# Nanobody replacements at the SdhE interface

The starting design was a 122-residue nanobody (VHH) modelled against the FAD assembly factor SdhE from a Rhodospirillaceae bacterium. All structures and binding effects here were computed, not measured, and may be mistaken.

Target sequence: MDDRRKRILYRANHRGMTETDRLLGGFADAHLDAMTGPELDEFELLLDQGDNELLSWILADAPDNPDFAGNLVLKRIIAFKNNL

Starting design: QVQLQESGGGLVQAGGSLRLSCAASGTIGSILFMGWYRQAPGKERELVAGILGDGSTRYADSVKGRFTISRDNAKNTVYLQMNSLKPEDTAVYYCAVVLLDPDDDSKLRMYWGQGTQVTVSS

Modelled complex:
């Protein structure tokens, strides 16, 4: 695993809030190895956001910030949450 | 295993009130989220209201000031008090619970109720 992916995996699993740790960390554990460079770019943008905003978007099935309406990784995290 | 029992739906006139409840039972790990989603015919499912493990709440903009979510931790039950109901609130309301797997707390589980119909007549 390269250093960029190691950093993303760490950040996804160490948010400091259990809900986002498990959602983002669980998603990263399952999907990070297969992500392309552009997908890693989009994931890093999400990881820069605060936990309350991310959790609000994921629970609502949509971002309330238009800058993230086209973020495909966010759509994948939402789908990940919605699968049992 | 976790079971969700929903109740409180029905038919009500515009301006009326309903109270939904959802009780979680079974082998329950730590509950991270309990809440209500709704889906009207021809529309996508949307979050209505939720309570996180720390007690903080979330509401859809369309229901703020009219709906109140609350939780009874001793009963693992979430309630949605719906006041000033409008025809636009007509939907199937689904309880949802996200919890840590009691056998492996590194994993999440999400459970959905069967849904309860809320119909608001004009």
């Amino acid at each position: 695993m390269d250093d960029r992916r190691k950093r993303i995996l760490y950040r996804a699993n160490h948010r400091g809030m259990t809900e986002t740790d498990r959602l983002l960390g669980g998603f990263a554990d399952a999907h990070l190895d297969a992500m392309t460079g552009p997908e890693l770019d989009e994931f890093e943008l999400l990881l820069d956001q605060g936990d309350n905003e991310l959790l609000s978007w994921i629970l609502a099935d949509a971002p309330d910030n238009p800058d993230f309406a086209g973020n495909l990784v966010l759509k994948r995290i939402i789908a990940f949450k919605n699968n049992l | 295993q976790v079971q969700l029992q929903e109740s409180g739906g029905g038919l009500v006139q515009a301006g009326g009130s309903l109270r939904l409840s959802c009780a979680a039972s079974g082998t329950i790990g730590s509950i991270l989220f309990m809440g209500w989603y709704r889906q009207a015919p021809g529309k996508e499912r949307e979050l209505v209201a939720g309570i996180l493990g720390d007690g903080s709440t979330r509401y859809a903009d369309s229901v703020k000031g009219r709906f109140t979510i609350s939780r009874d931790n001793a009963k693992n039950t979430v309630y949605l008090q719906m006041n000033s109901l409008k025809p636009e609130d007509t939907a199937v309301y689904y309880c949802a619970v996200v919890l840590l797997d009691p056998d492996d707390d590194s994993k999440l589980r999400m459970y959905w109720g069967q849904g309860t119909q809320v119909t608001v007549s004009s």

Residues are numbered sequentially along each chain, not by an antibody scheme. The binder sat across a mostly helical surface. In CDR1, L32 rested on the target's T18 and E19, and F33 on its L59. In CDR2, L52 lay against target L55, and R58 hydrogen-bonded to target N52. In CDR3, L100 leaned on the target's R22, L108 on its R22 and L23, and M110 on its K81 and L84, while the D105 backbone hydrogen-bonded to R22.

The framework also took part. Y37 hydrogen-bonded to the backbone of target L59, L47 covered target L59 and A60, and R45 made a salt bridge to target D61 and a hydrogen bond to target N82.

Each mutant was built from, and compared with, the best design up to that point, called the working design. Replacements always refer to the binder.

## 1. L108->I/M110->Q

This CDR3 pair was predicted to be damaging. The mutant could not be placed reliably, so its contacts were unknown. Isoleucine branches closer to the backbone than leucine, and glutamine put a polar amide where methionine had met target K81 and L84. Either might have disturbed the fit.

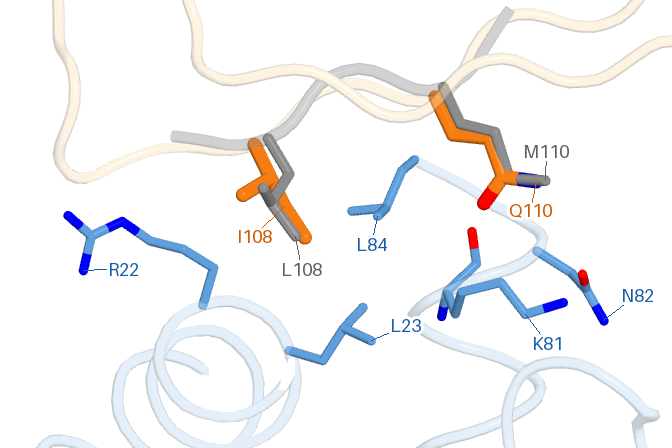
L108->I/M110->Q near target R22, L23, K81, N82 and L84, with old side chains in gray, new ones in orange and target residues in blue. In every panel, a dashed line is a polar contact in that particular model; the text counts only contacts that most of the models share.

## 2. L32->G

L32->G in CDR1 gave a large predicted loss. Glycine removed the side chain that had covered target T18 and E19, and no dependable pose emerged. Lost packing and a more flexible loop were both plausible causes.

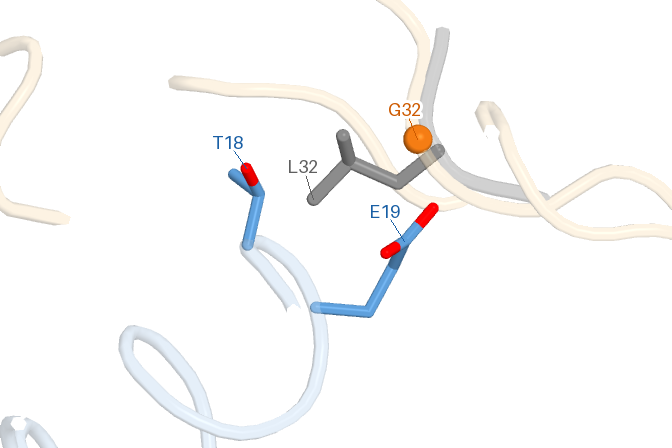
L32->G beside target T18 and E19.

## 3. G53->N/M110->Q

Combining G53->N in CDR2 with M110->Q was predicted to be damaging. G53 had only grazed target E19, and the mutant's placement was uncertain. Glutamine at 110 had now featured in two losses, hinting that a polar group suited target L84 poorly, though it was never tested alone.

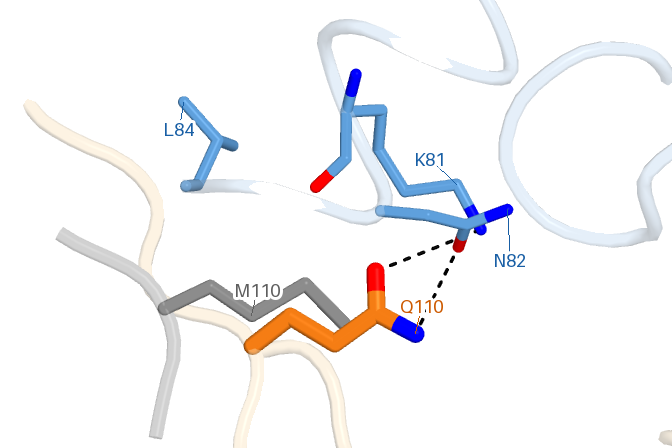
M110->Q with target K81, N82 and L84.

## 4. F33->W/L108->F

F33->W/L108->F brought a large predicted loss. Both replacements enlarged side chains already in contact, at target L59 and at target R22 and L23 respectively. Crowding was a reasonable guess, but there was no trustworthy pose in which to check it.

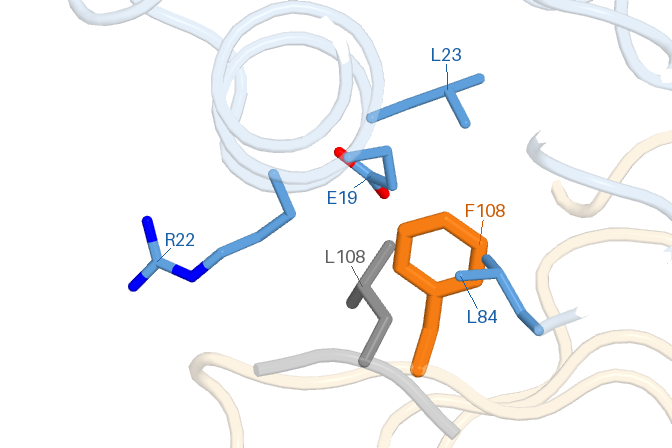
L108->F among target E19, R22, L23 and L84.

## 5. L32->F/F33->R

These neighbouring CDR1 replacements were predicted to be strongly damaging, and the binding mode was left unresolved. Phenylalanine added bulk beside target T18 and E19, while arginine put a charge where a ring had met the nonpolar target L59. Their effects could not be separated.

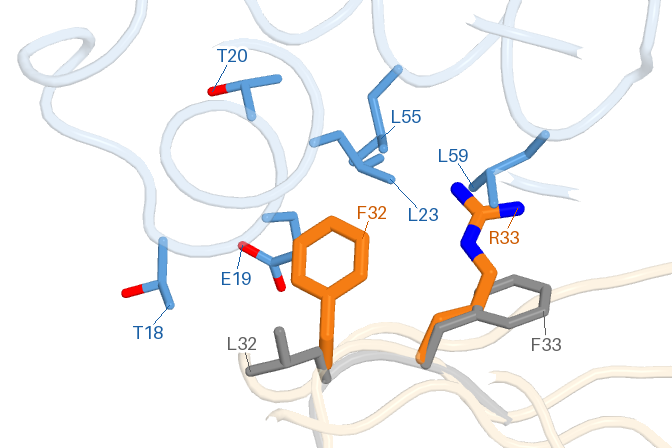
L32->F/F33->R laid onto the earlier design's pose, with target T18, E19, T20, L23, L55 and L59.

## 6. R58->F/L100->F

A large predicted loss followed R58->F in CDR2 with L100->F in CDR3. Phenylalanine could not reproduce arginine's hydrogen bond to target N52, and it was bulkier than the leucine against target R22. With the pose in doubt, neither difference could be established as the cause.

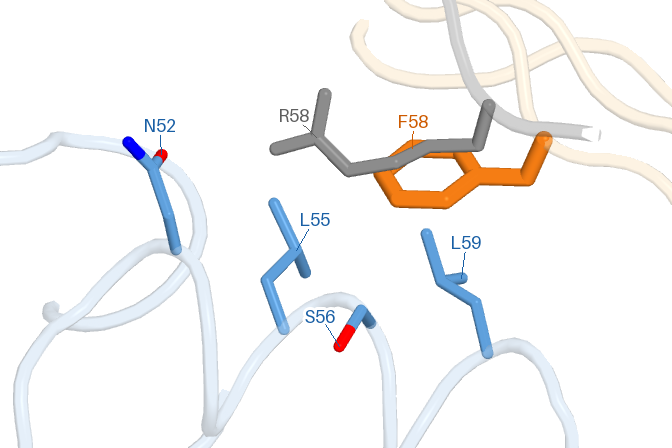
R58->F near target N52, L55, S56 and L59.

## 7. Y111->L

Y111->L in CDR3 was predicted to be tolerated. Neither side chain kept a consistent contact with the target, which probably explained the lack of effect. The replacement was not kept.

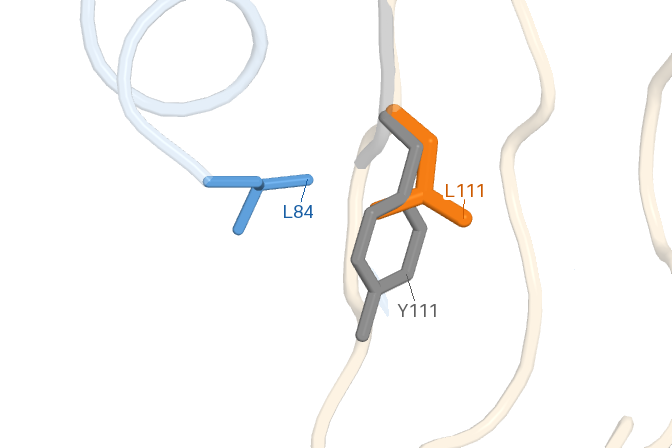
Y111->L shown with target L84.

## 8. R58->L/M110->L

R58->L/M110->L produced a large predicted gain and became the working design. Position 58 gave up its hydrogen bond to target N52 and settled against target S56 and L59, adding a nonpolar partner for that leucine. L110 lay against target N82 and L84, where methionine had met K81 and L84. Better nonpolar packing was a likely explanation, but neither replacement could be credited alone.

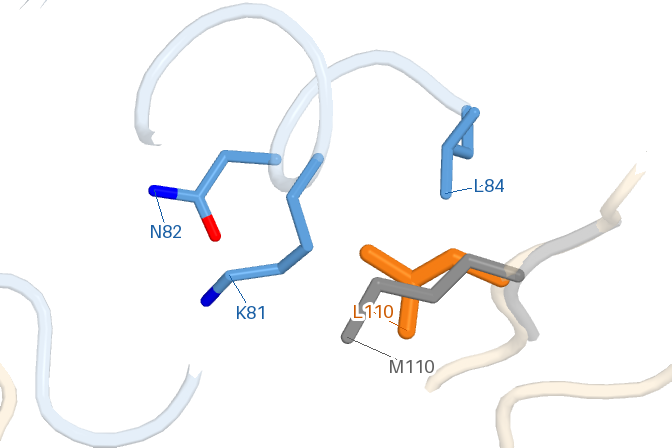
M110->L beside target K81, N82 and L84.

## 9. S106->I/L110->I

This CDR3 pair was predicted to be strongly damaging. Position 106 only brushed target R22, before and after. I110 kept target L84 but lost N82, and the binder's D105 backbone lost its hydrogen bond to R22. Branching near the backbone at either position may have changed how the loop sat.

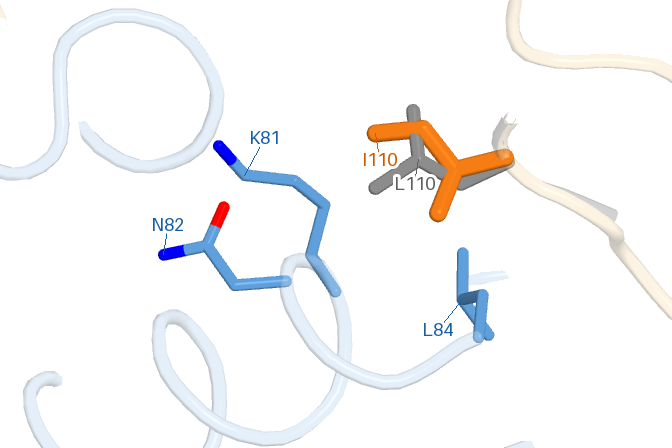
L110->I with target K81, N82 and L84.

## 10. L32->R

L32->R caused a large predicted loss. Although target E19 offered an opposite charge, the binder shifted and R32 ended up with only a glancing contact to target A60. Binder L58 came off target L59, and L108 came off target R22 and L84. Position 32 thus seemed to help set the whole pose.

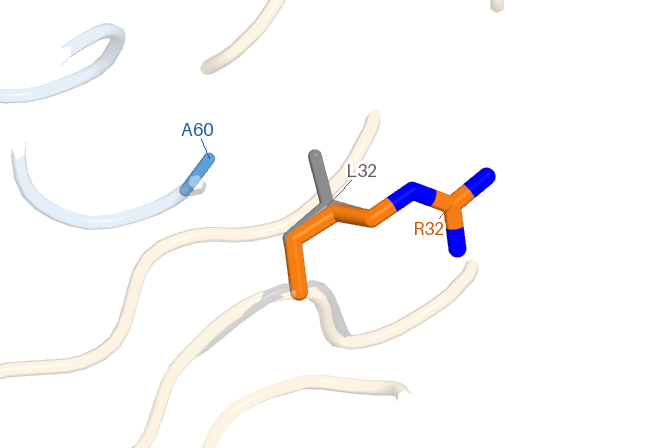
L32->R and target A60, with the old binder laid onto the new pose.

## 11. L52->I/G53->R

These CDR2 replacements were predicted to be advantageous, and both entered the working design. I52 retained leucine's contact with target L55. Where glycine had scarcely reached the target, R53 hydrogen-bonded to its T18 and formed a salt bridge with its E19. Binder L100 also gained contact with T18. The polar contacts looked favorable, but the gain belonged to the pair.

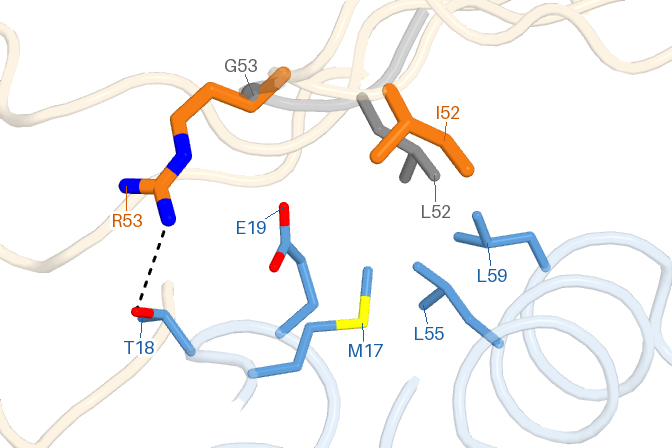
L52->I/G53->R near target M17, T18, E19, L55 and L59.

## 12. V98->L

V98->L in CDR3 gave a predicted gain and was carried forward. Valine had made no lasting target contact, and the longer leucine just reached target L84. So light a touch did not fully explain the result; better packing within the binder may have contributed.

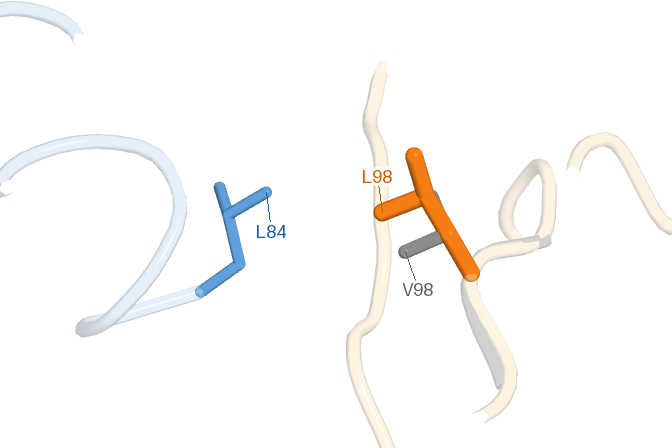
V98->L near target L84.

## 13. L32->N/F33->I

The outcome for L32->N/F33->I was a large predicted loss. N32 still met target E19, and I33 met both E19 and L59. Binder L47 gained target L59, and I52 gained target M17 and E19. However, R53 and L100 both lost target T18, and L108 lost target L84. The added contacts apparently did not compensate for those given up.

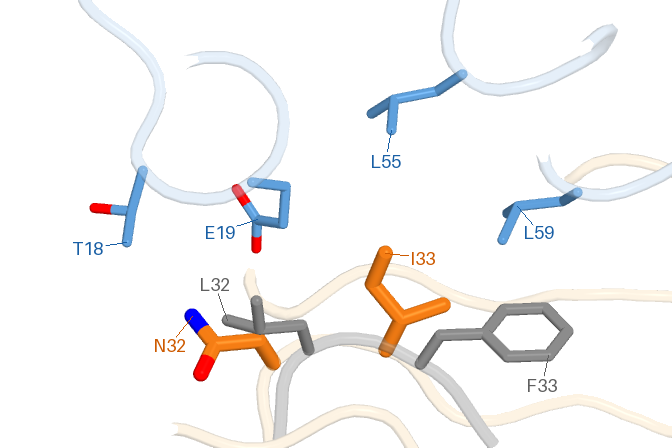
L32->N/F33->I with target T18, E19, L55 and L59.

## 14. R53->S

R53->S was predicted to be tolerated, and the working design kept arginine. R53 had by now been modelled with its hydrogen bond to target T18 but without the salt bridge. Serine hydrogen-bonded to target E19 instead, and binder L32 regained T18. A positive charge therefore seemed unnecessary here.

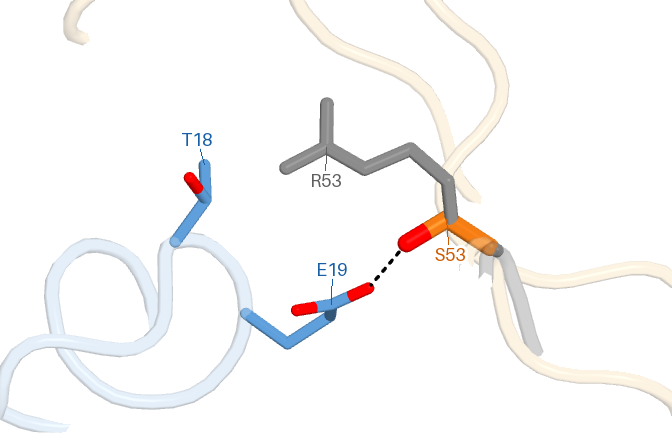
R53->S beside target T18 and E19.

## 15. F33->L

On its own, F33->L was predicted to be damaging. Leucine still lay against target L59, but framework R45 lost its salt bridge to target D61 and its hydrogen bond to target N82. The phenyl ring may have held the binder at an angle that allowed those bonds.

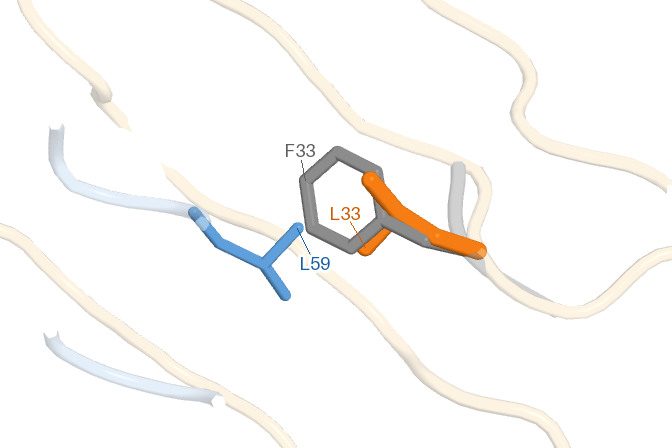
F33->L against target L59.

## 16. L32->I/L108->I

L32->I/L108->I led to a predicted loss. I32 kept target E19, I108 kept target R22, L23 and L84, and binder R53 gained packing against target T18. The contacts did not account for the outcome, though leucine's shape may have fitted better at one or both sites.

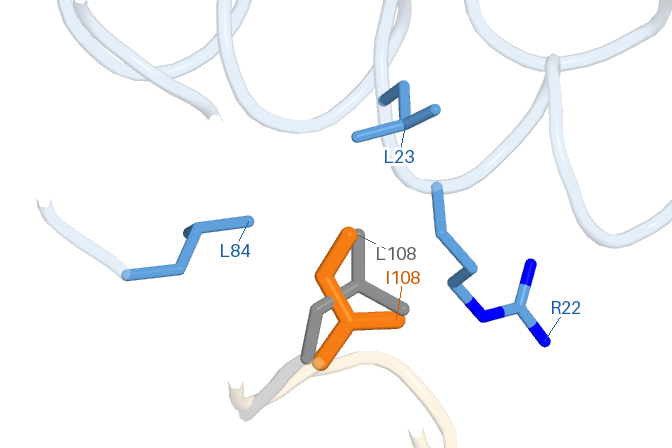
L108->I with target R22, L23 and L84.

## 17. S106->E

S106->E in CDR3 was predicted to be tolerated and was not adopted. Like serine, glutamate only skimmed target R22. No salt bridge appeared despite the opposite charges, suggesting that this position was too peripheral to use them.

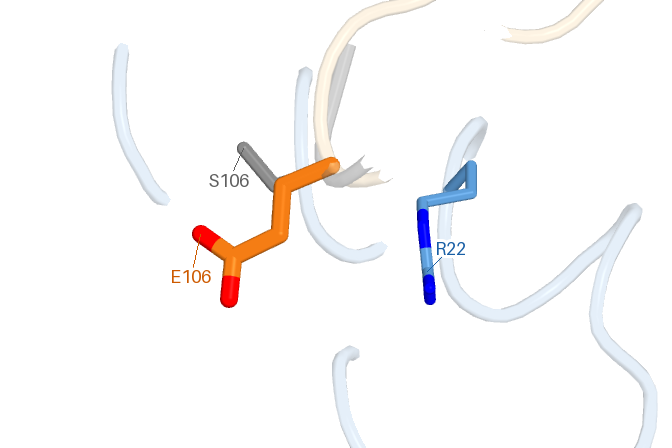
S106->E near target R22.

## 18. L108->G/L110->V

This CDR3 pair was predicted to be strongly damaging. G108 lost target L23 and L84 and kept only a faint contact with R22. V110 retained target L84 but lost K81 and N82. The smaller residues probably left too much of this patch uncovered.

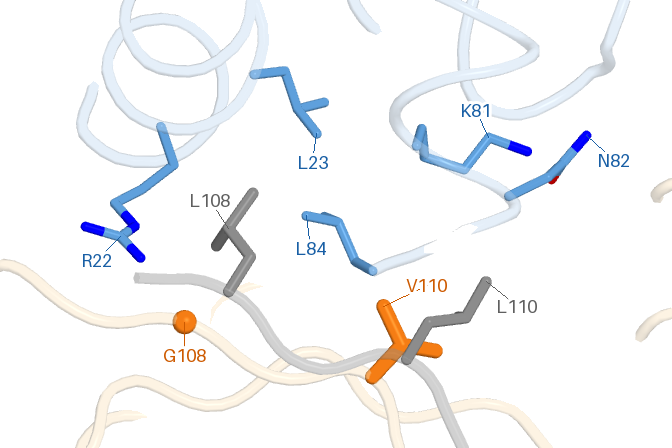
L108->G/L110->V with target R22, L23, K81, N82 and L84.

## The final design

The best design was mutant 12, carrying L52->I/G53->R/R58->L/V98->L/M110->L. It showed a large predicted gain over the start, and its interface was modelled with confidence.

Final sequence: QVQLQESGGGLVQAGGSLRLSCAASGTIGSILFMGWYRQAPGKERELVAGIIRDGSTLYADSVKGRFTISRDNAKNTVYLQMNSLKPEDTAVYYCAVLLLDPDDDSKLRLYWGQGTQVTVSS

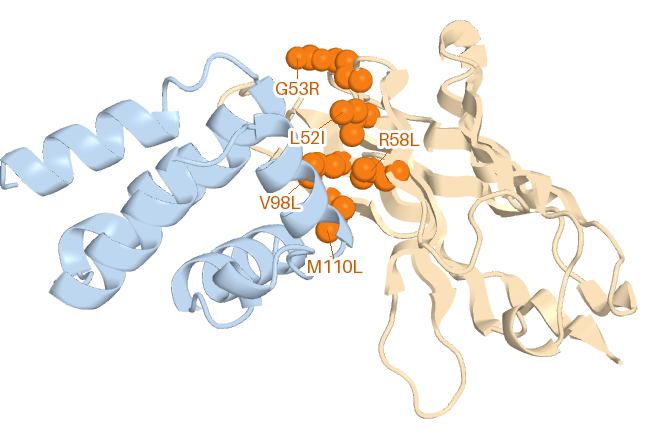
The final complex, with the target in pale blue, the binder in pale orange and side chains that differ from the start as orange spheres.

## What the target wants

The predictions favored nonpolar side chains of well-matched size. Around target L55, S56, L59 and A60, these were the binder's F33, L47, I52 and L58. Binder L32 covered target E19, and L100 covered target T18 and R22. L108 and L110 spanned the target patch from R22 and L23 to K81, N82 and L84, with L98 at its edge.

The favored design also kept its polar links: binder Y37 to the target L59 backbone, R45 to target D61 and N82, and the D105 backbone to target R22. Position 53 accepted either arginine or serine as a hydrogen-bond donor to target T18 or E19. Glutamate at 106 and leucine at 111 made little predicted difference.

The clearest changes to avoid were glycine or arginine at 32 and leucine at 33, each predicted to be damaging alone. Every mutant that replaced L108, put phenylalanine at 100, or put glutamine, isoleucine or valine at 110 also gave a predicted loss, although always alongside a second replacement. The predictions favored preserving side-chain shape at these positions, since even leucine and isoleucine could not be assumed interchangeable.